# Nanobody design against a DUF6894 domain protein

The target is a DUF6894 domain-containing protein from Alphaproteobacteria, possibly a single domain of it. The site spans a helical face, a neighbouring strand and adjoining loop residues.

Target sequence: MARHFLHIRDGDHLTEGPDGSELPDLEAALQEALEGACAILSAKVLKAEVLDGQSFEIADESGVVLAILPLKAALRLI

Starting nanobody (VHH): QVQLVESGGGVVQPGRSLRLSCAASGFPFVLYNMGWYRQAPGKQRELVARIIVSDGSINYADSVKGRFTISRDNSKNTMYLQMNSLKPEDTAVYYCAAHNEYYVPPTEYHWGQGTQVTVSS

Modelled complex:
């Protein structure tokens, strides 16, 4: 178990995840990020917003980036 | 924990078909590059087919193009290899492999235990 922070990157802008989640490993953090990506993209579809351009940056408590997941990785368009 | 379990191997005559399956668990299946490798006795392990998730591309070894088809079913966390027009030179242990490009740095490959395919008269 370790604390993982799911920050959202949009170009130069980073929206920090404030509290993080205690998760057993990075695979669990990626699963949480994938579910978050689905939720964000669903809202964007309803508003007819551009779906590309954002990523989750998954970081540890020290701020080290462990993984980068583009939100569109939740989609299968072909 | 990451697990990859191959099945579907066997002994078949030349010209016949087999379908291999790789059941995956312990990771977000849709985020991993997945592929099939094979190793014949005394030879190095070689790529047969792989799916790259970032762009959807599929790569085949020249020796299997037109005969083998890789696919995946995300609802079952399972990857398949349809092997048609089998030849004796396709005889090998077939391995399922997976790795995650989204890690910083990308993961090393995870390997299954393998399934034997033997093509002989």
């Amino acid at each position: 178990m370790a604390r993982h922070f799911l920050h959202i990157r949009d170009g130069d802008h980073l929206t920090e995840g404030p509290d993080g989640s205690e998760l057993p490993d990075l695979e669990a953090a990626l699963q949480e990020a994938l579910e978050g990506a689905c939720a964000i993209l669903s809202a964007k579809v309803l508003k007819a917003e551009v779906l590309d351009g954002q990523s989750f940056e998954i970081a540890d408590e020290s701020g080290v980036v462990l993984a980068i997941l583009p939100l569109k990785a939740a989609l299968r368009l072909i | 924990q990451v697990q990859l379990v191959e099945s579907g191997g066997g002994v078949v005559q030349p010209g016949r078909s087999l379908r291999l399956s790789c059941a995956a668990s312990g990771f977000p299946f849709v985020l991993y590059n997945m592929g099939w490798y094979r190793q014949a006795p005394g030879k190095q392990r070689e790529l047969v087919a792989r799916i790259i998730v970032s762009d959807g591309s599929i790569n085949y070894a020249d020796s299997v193009k037109g005969r083998f088809t890789i696919s995946r079913d995300n609802s079952k966390n399972t990857m398949y290899l349809q092997m048609n027009s089998l030849k004796p030179e396709d005889t090998a242990v077939y391995y399922c492999a997976a790795h995650n490009e989204y890690y910083v740095p990308p993961t090393e490959y995870h390997w299954g235990q393998g399934t034997q395919v033997t093509v002989s008269s």

Numbering is sequential along each chain and follows no antibody scheme. All structures, and all judgements of stronger or weaker binding, are computed rather than measured.

Initially, the binder's CDR1 lies mainly against target Glu27, Leu30 and Gln31, while CDR3 follows the target strand from Leu66 to Pro70 and also reaches the helix. Each step is compared with the working design, the best so far.

## 1. Y102F+V104Y

Y102F+V104Y is likely to be very detrimental to binding relative to the starting design. Binder Tyr102 and Val104 pair their backbones with target Ile68 and Leu66, respectively. The variant cannot be placed reliably. A tyrosine at 104 may crowd the strand, but neither substitution is isolated.

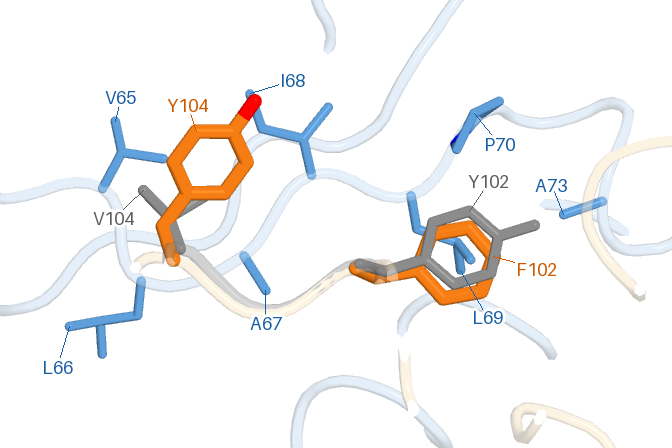
Y102F+V104Y beside target Val65 to Pro70 and Ala73, with old side chains gray, new ones orange and target residues blue. Each close-up shows one of several predicted models, with close polar atoms joined by dashes; the text follows the consensus of the predictions, so the two can differ.

## 2. F27H+L31Q

With F27H+L31Q, the result is predicted to be a much looser binder. Binder Phe27 only grazes target Glu27, whereas binder Leu31 rests against target Leu30 and Leu69. No dependable pose emerges; polar glutamine plausibly suits that leucine patch poorly.

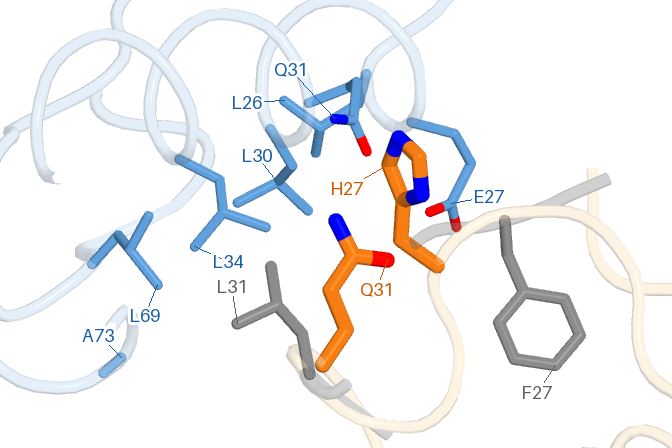
F27H+L31Q laid onto the earlier pose, near target Glu27, Leu30 and Leu69.

## 3. Y32R+Y102I

The predicted effect of Y32R+Y102I on binding is strongly negative. Binder Tyr32 hydrogen-bonds to target Glu27, and binder Tyr102 covers target Leu69, Pro70 and Ala73. Both rings are removed, and the new pose is too uncertain to show whether arginine reaches the glutamate.

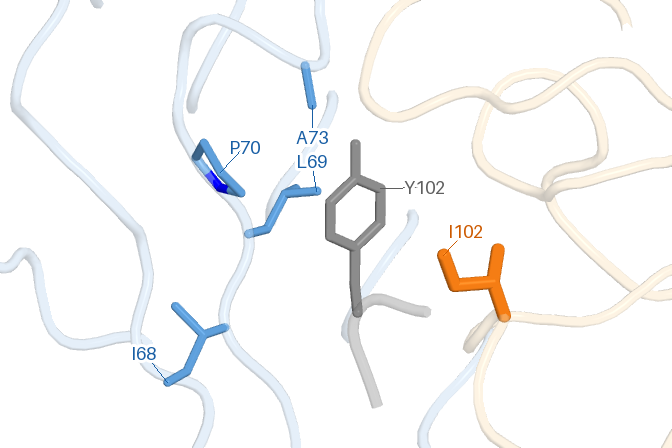
Y102I laid onto the earlier pose, beside target Ile68, Leu69, Pro70 and Ala73.

## 4. P28Y

Against the target, the P28Y variant is predicted to perform far better than the working design. In CDR1, Pro28 touches target Glu27, Leu30 and Gln31. Tyrosine instead lies against Gln31 and Leu34, and its backbone hydrogen-bonds to Glu27. Proline has no amide hydrogen, so freeing that donor may explain the gain. P28Y is carried forward.

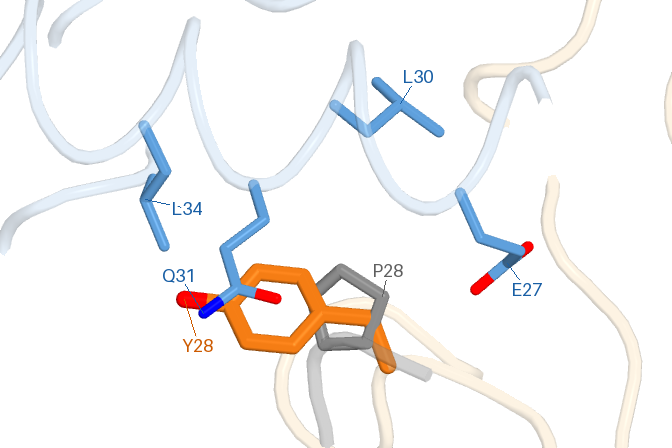
P28Y beside target Glu27, Leu30, Gln31 and Leu34.

## 5. F27Y+Y103N

F27Y+Y103N is likely to harm binding severely. Binder Phe27 is peripheral, but Tyr103 in CDR3 contacts target Leu26, Glu27 and Leu30 and hydrogen-bonds to Glu27. Asparagine is probably too short to do both jobs, although the variant gives no trustworthy structure to check.

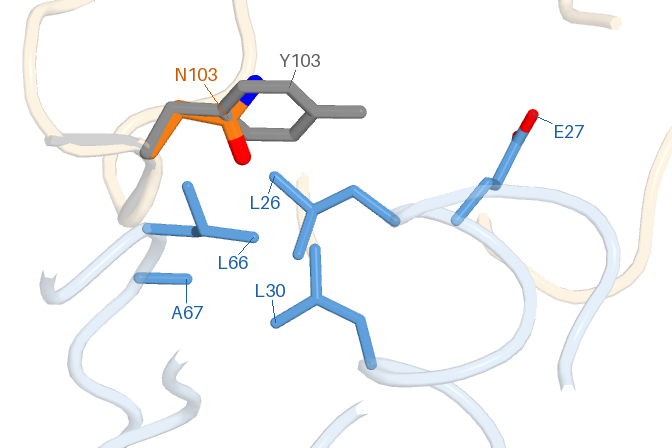
Y103N among target Leu26, Glu27, Leu30, Leu66 and Ala67.

## 6. Y32F

Evaluated alone, Y32F gives a much looser binder in the prediction. Without its hydroxyl, binder residue 32 loses the hydrogen bond to target Glu27 and scarcely reaches it. Binder Tyr103 also loses its hold on Glu27, and binder Leu31 leaves target Leu69. The hydroxyl therefore seems to help seat both loops.

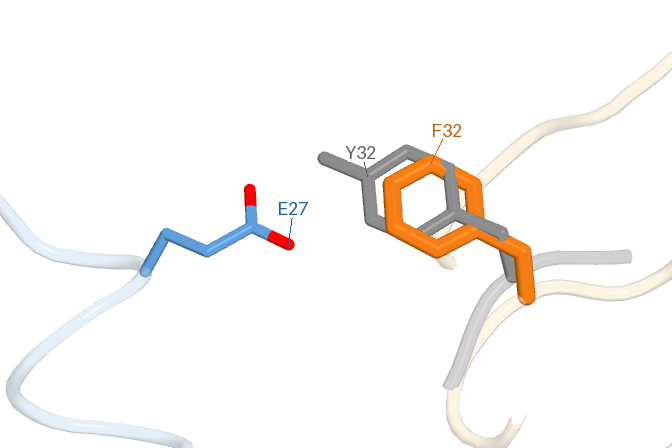
Y32F next to target Glu27.

## 7. Y28V+Y109E

The computed effect of Y28V+Y109E on binding is positive. Binder Val28 keeps the backbone bond to target Glu27 and the contact with Gln31, while trading packing against Leu34 for Glu27. Binder Leu31 also parts from Leu34. Position 109 in CDR3 has no lasting target contact in either form, so a compact valine fitting the helix is the simpler explanation. Both substitutions enter the working design.

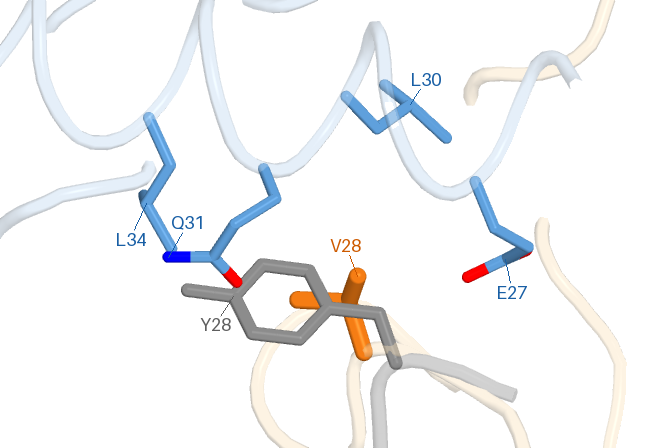
Y28V beside target Glu27, Leu30, Gln31 and Leu34.

## 8. G56L+N100Y

The G56L+N100Y variant is expected to perform far worse than the working design. Gly56 in CDR2 just brushes target Ile78, as Asn100 in CDR3 does target Glu27 and Leu30. The variant has no reliable placement. Added bulk may distort the loops, but such light contacts do not explain the loss.

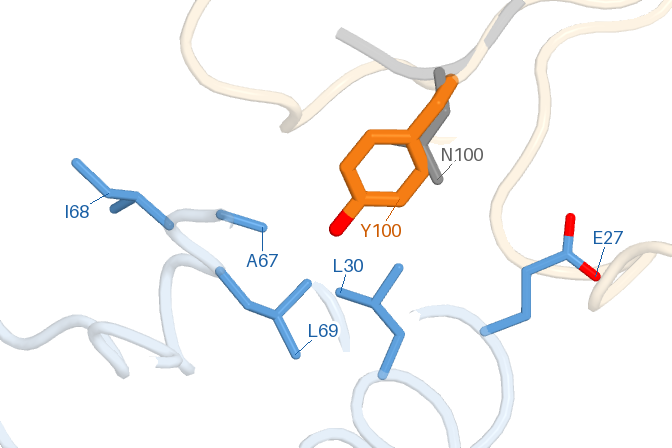
N100Y near target Glu27, Leu30 and Ala67 to Leu69.

## 9. V28N+V104I

V28N+V104I is likely to be detrimental to binding. Binder Asn28 keeps the backbone bond to target Glu27 and adds hydrogen bonds to its backbone and side chain, but stops packing against it. Binder Ile104 reproduces valine's strand contacts. The new bonds may not repay the cost of shedding water, or isoleucine may fit less well.

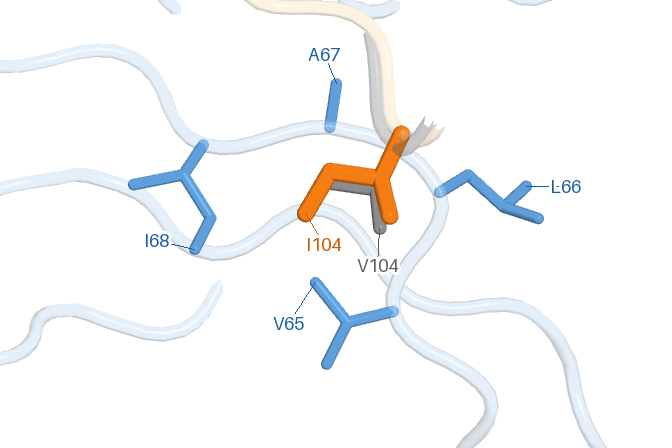
V104I along target Val65 to Ile68.

## 10. V30Y+V104S

For V30Y+V104S, the modelled result is a much looser binder. Binder Tyr30 leans on target Leu34 and Arg76 but lacks valine's backbone bond to Arg76. Nearby, binder Leu31 gains target Leu34 and binder Val28 loses target Gln31. In CDR3, Ser104 keeps its backbone pairing but gives up packing against target Leu66, Ala67 and Ile68, a nonpolar surface that probably suits serine poorly. Either substitution could be responsible.

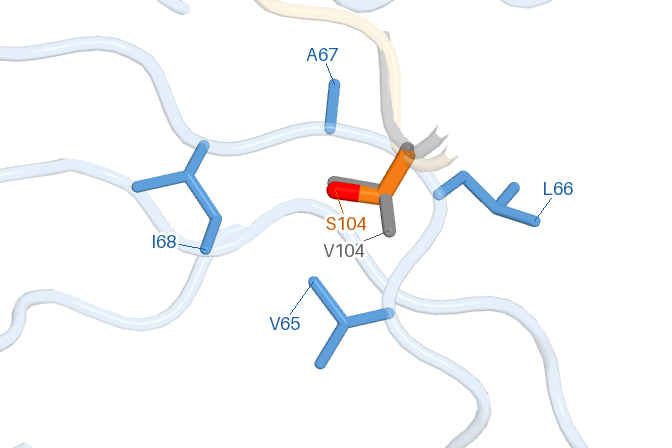
V104S along target Val65 to Ile68.

## 11. V104F

The predicted effect of V104F on binding is negative. Binder Phe104 retains the backbone bond with target Leu66, yet loses valine's packing against Leu66, Ala67 and Ile68. Hydrophobicity alone appears insufficient: a small branched side chain seems to nestle where a ring cannot.

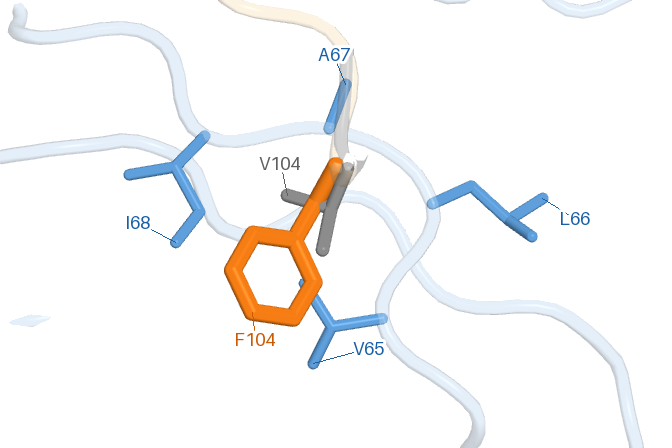
V104F along target Val65 to Ile68.

## 12. V28K+V30G

Against the target, V28K+V30G is predicted to perform far worse than the working design. Binder Val28 sits on target Glu27 and Gln31, and the backbone of binder Val30 bonds to target Arg76. The variant's pose is unresolved. Flexible lysine may pack poorly, and glycine may loosen CDR1.

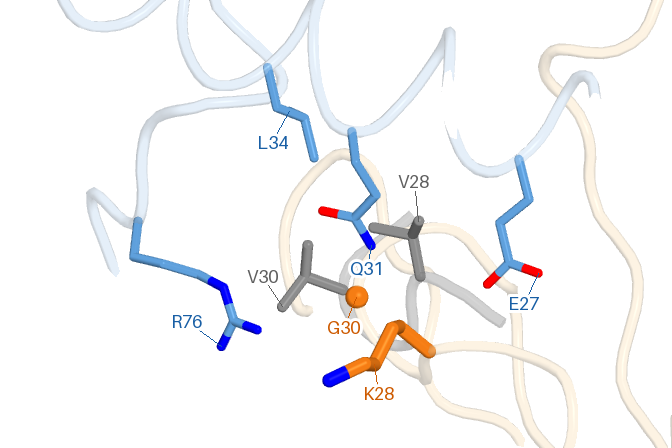
V28K+V30G near target Glu27, Gln31, Leu34 and Arg76.

## 13. V30L+Y102F

V30L+Y102F is likely to weaken binding. Binder Leu30 keeps the backbone bond to target Arg76, and binder Phe102 keeps tyrosine's pairing with target Ile68 and its packing. Binder Leu31 even gains target Leu34. The contacts leave this decline unexplained.

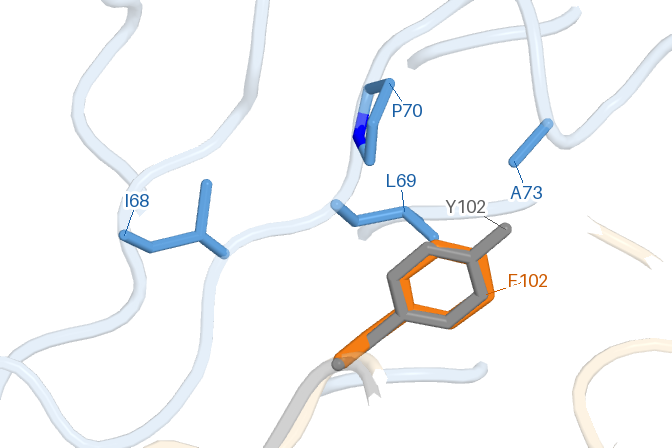
Y102F beside target Ile68, Leu69, Pro70 and Ala73.

## 14. V28Y

With V28Y, the result is computed to be a looser binder. Binder Tyr28 keeps its backbone bond but shifts its packing from target Glu27 to Leu34. Binder Leu31 also regains Leu34, while binder Tyr102 loses target Ala73. Because Glu109 remains in the binder, this reversal isolates position 28 and supports valine as a contributor in step 7.

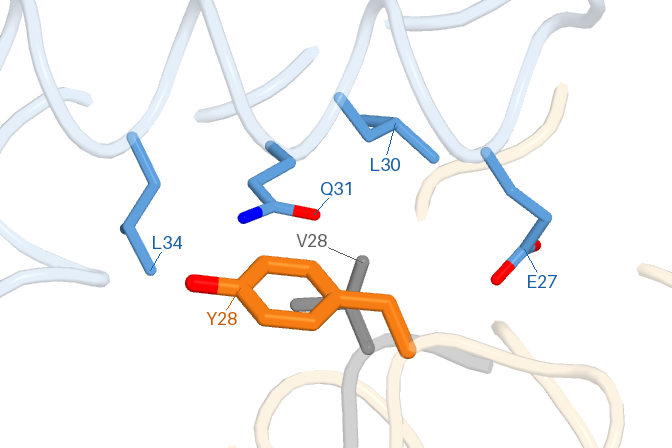
V28Y beside target Glu27, Leu30, Gln31 and Leu34.

## 15. Y32H+V104L

The expected effect of Y32H+V104L on binding is strongly negative. Binder His32 still hydrogen-bonds to target Glu27 but no longer packs against it. Binder Leu104 stays paired with the strand while exchanging target Ala67 for Val65, and binder Tyr102 loses target Ala73. The hydrogen bonds survive, which suggests that side-chain shape matters too.

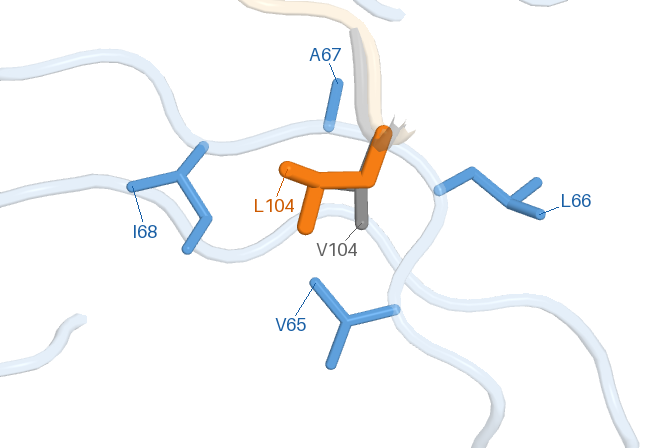
V104L along target Val65 to Ile68.

## 16. Y32R+Y103I

The Y32R+Y103I variant is predicted to perform worse than the working design. Binder Arg32 forms a salt bridge with target Glu27, replacing tyrosine's hydrogen bond and packing. Binder Ile103 touches only target Leu26, losing Glu27 and Leu30. The charge pair apparently does not make up for the two tyrosines.

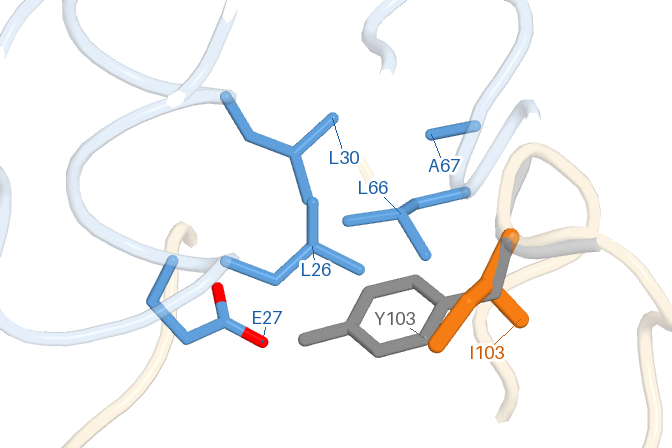
Y103I among target Leu26, Glu27, Leu30, Leu66 and Ala67.

## 17. Y103N+V104L

Y103N+V104L is likely to be very detrimental to binding. Binder Tyr103 holds the target helix and binder Val104 the strand, so both CDR3 footholds change together. No credible pose results. Each substitution also appears in an earlier large loss, but neither is tested alone.

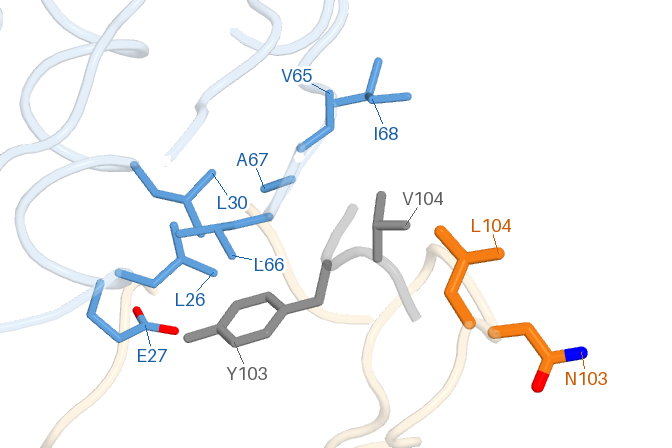
Y103N+V104L laid onto the earlier pose, near target Leu26, Glu27, Leu30 and Val65 to Ile68.

## Final design

The best design comes from step 7 and differs from the start by P28V+Y109E. It is predicted to bind far better than the starting nanobody, with a confidently modelled interface.

Final sequence: QVQLVESGGGVVQPGRSLRLSCAASGFVFVLYNMGWYRQAPGKQRELVARIIVSDGSINYADSVKGRFTISRDNSKNTMYLQMNSLKPEDTAVYYCAAHNEYYVPPTEEHWGQGTQVTVSS

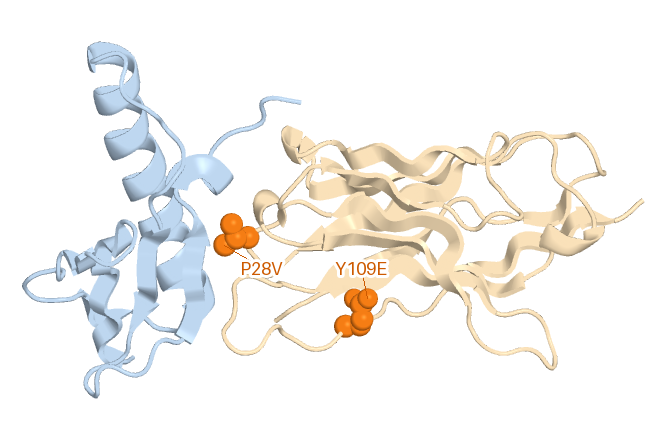
The final complex, with the target pale blue, the binder pale orange and the P28V+Y109E side chains as orange spheres.

## What this target wants from a binder

On the helix, the predictions favor surrounding target Glu27 with hydrogen bonds and packing from binder Tyr32, Tyr103 and residue 28. Position 28 does best with a free backbone amide and a compact nonpolar side chain, valine among those tried. Binder Leu31 covers target Leu30 and Leu69, while binder Val30 offers its backbone to target Arg76.

On the strand, they favor backbone pairing from binder Tyr102 and Val104 to target Ile68 and Leu66, with a ring at 102 and a small branched side chain at 104.

Single substitutions argue against proline at binder position 28, removing the hydroxyl at 32 and placing phenylalanine at 104. Paired ones argue, less directly, against polar replacements at 31 or 104, smaller residues at 103 and bulk at 56 or 100. Extra hydrogen bonds or a salt bridge bring no predicted gain in variants that give up packing against target Glu27.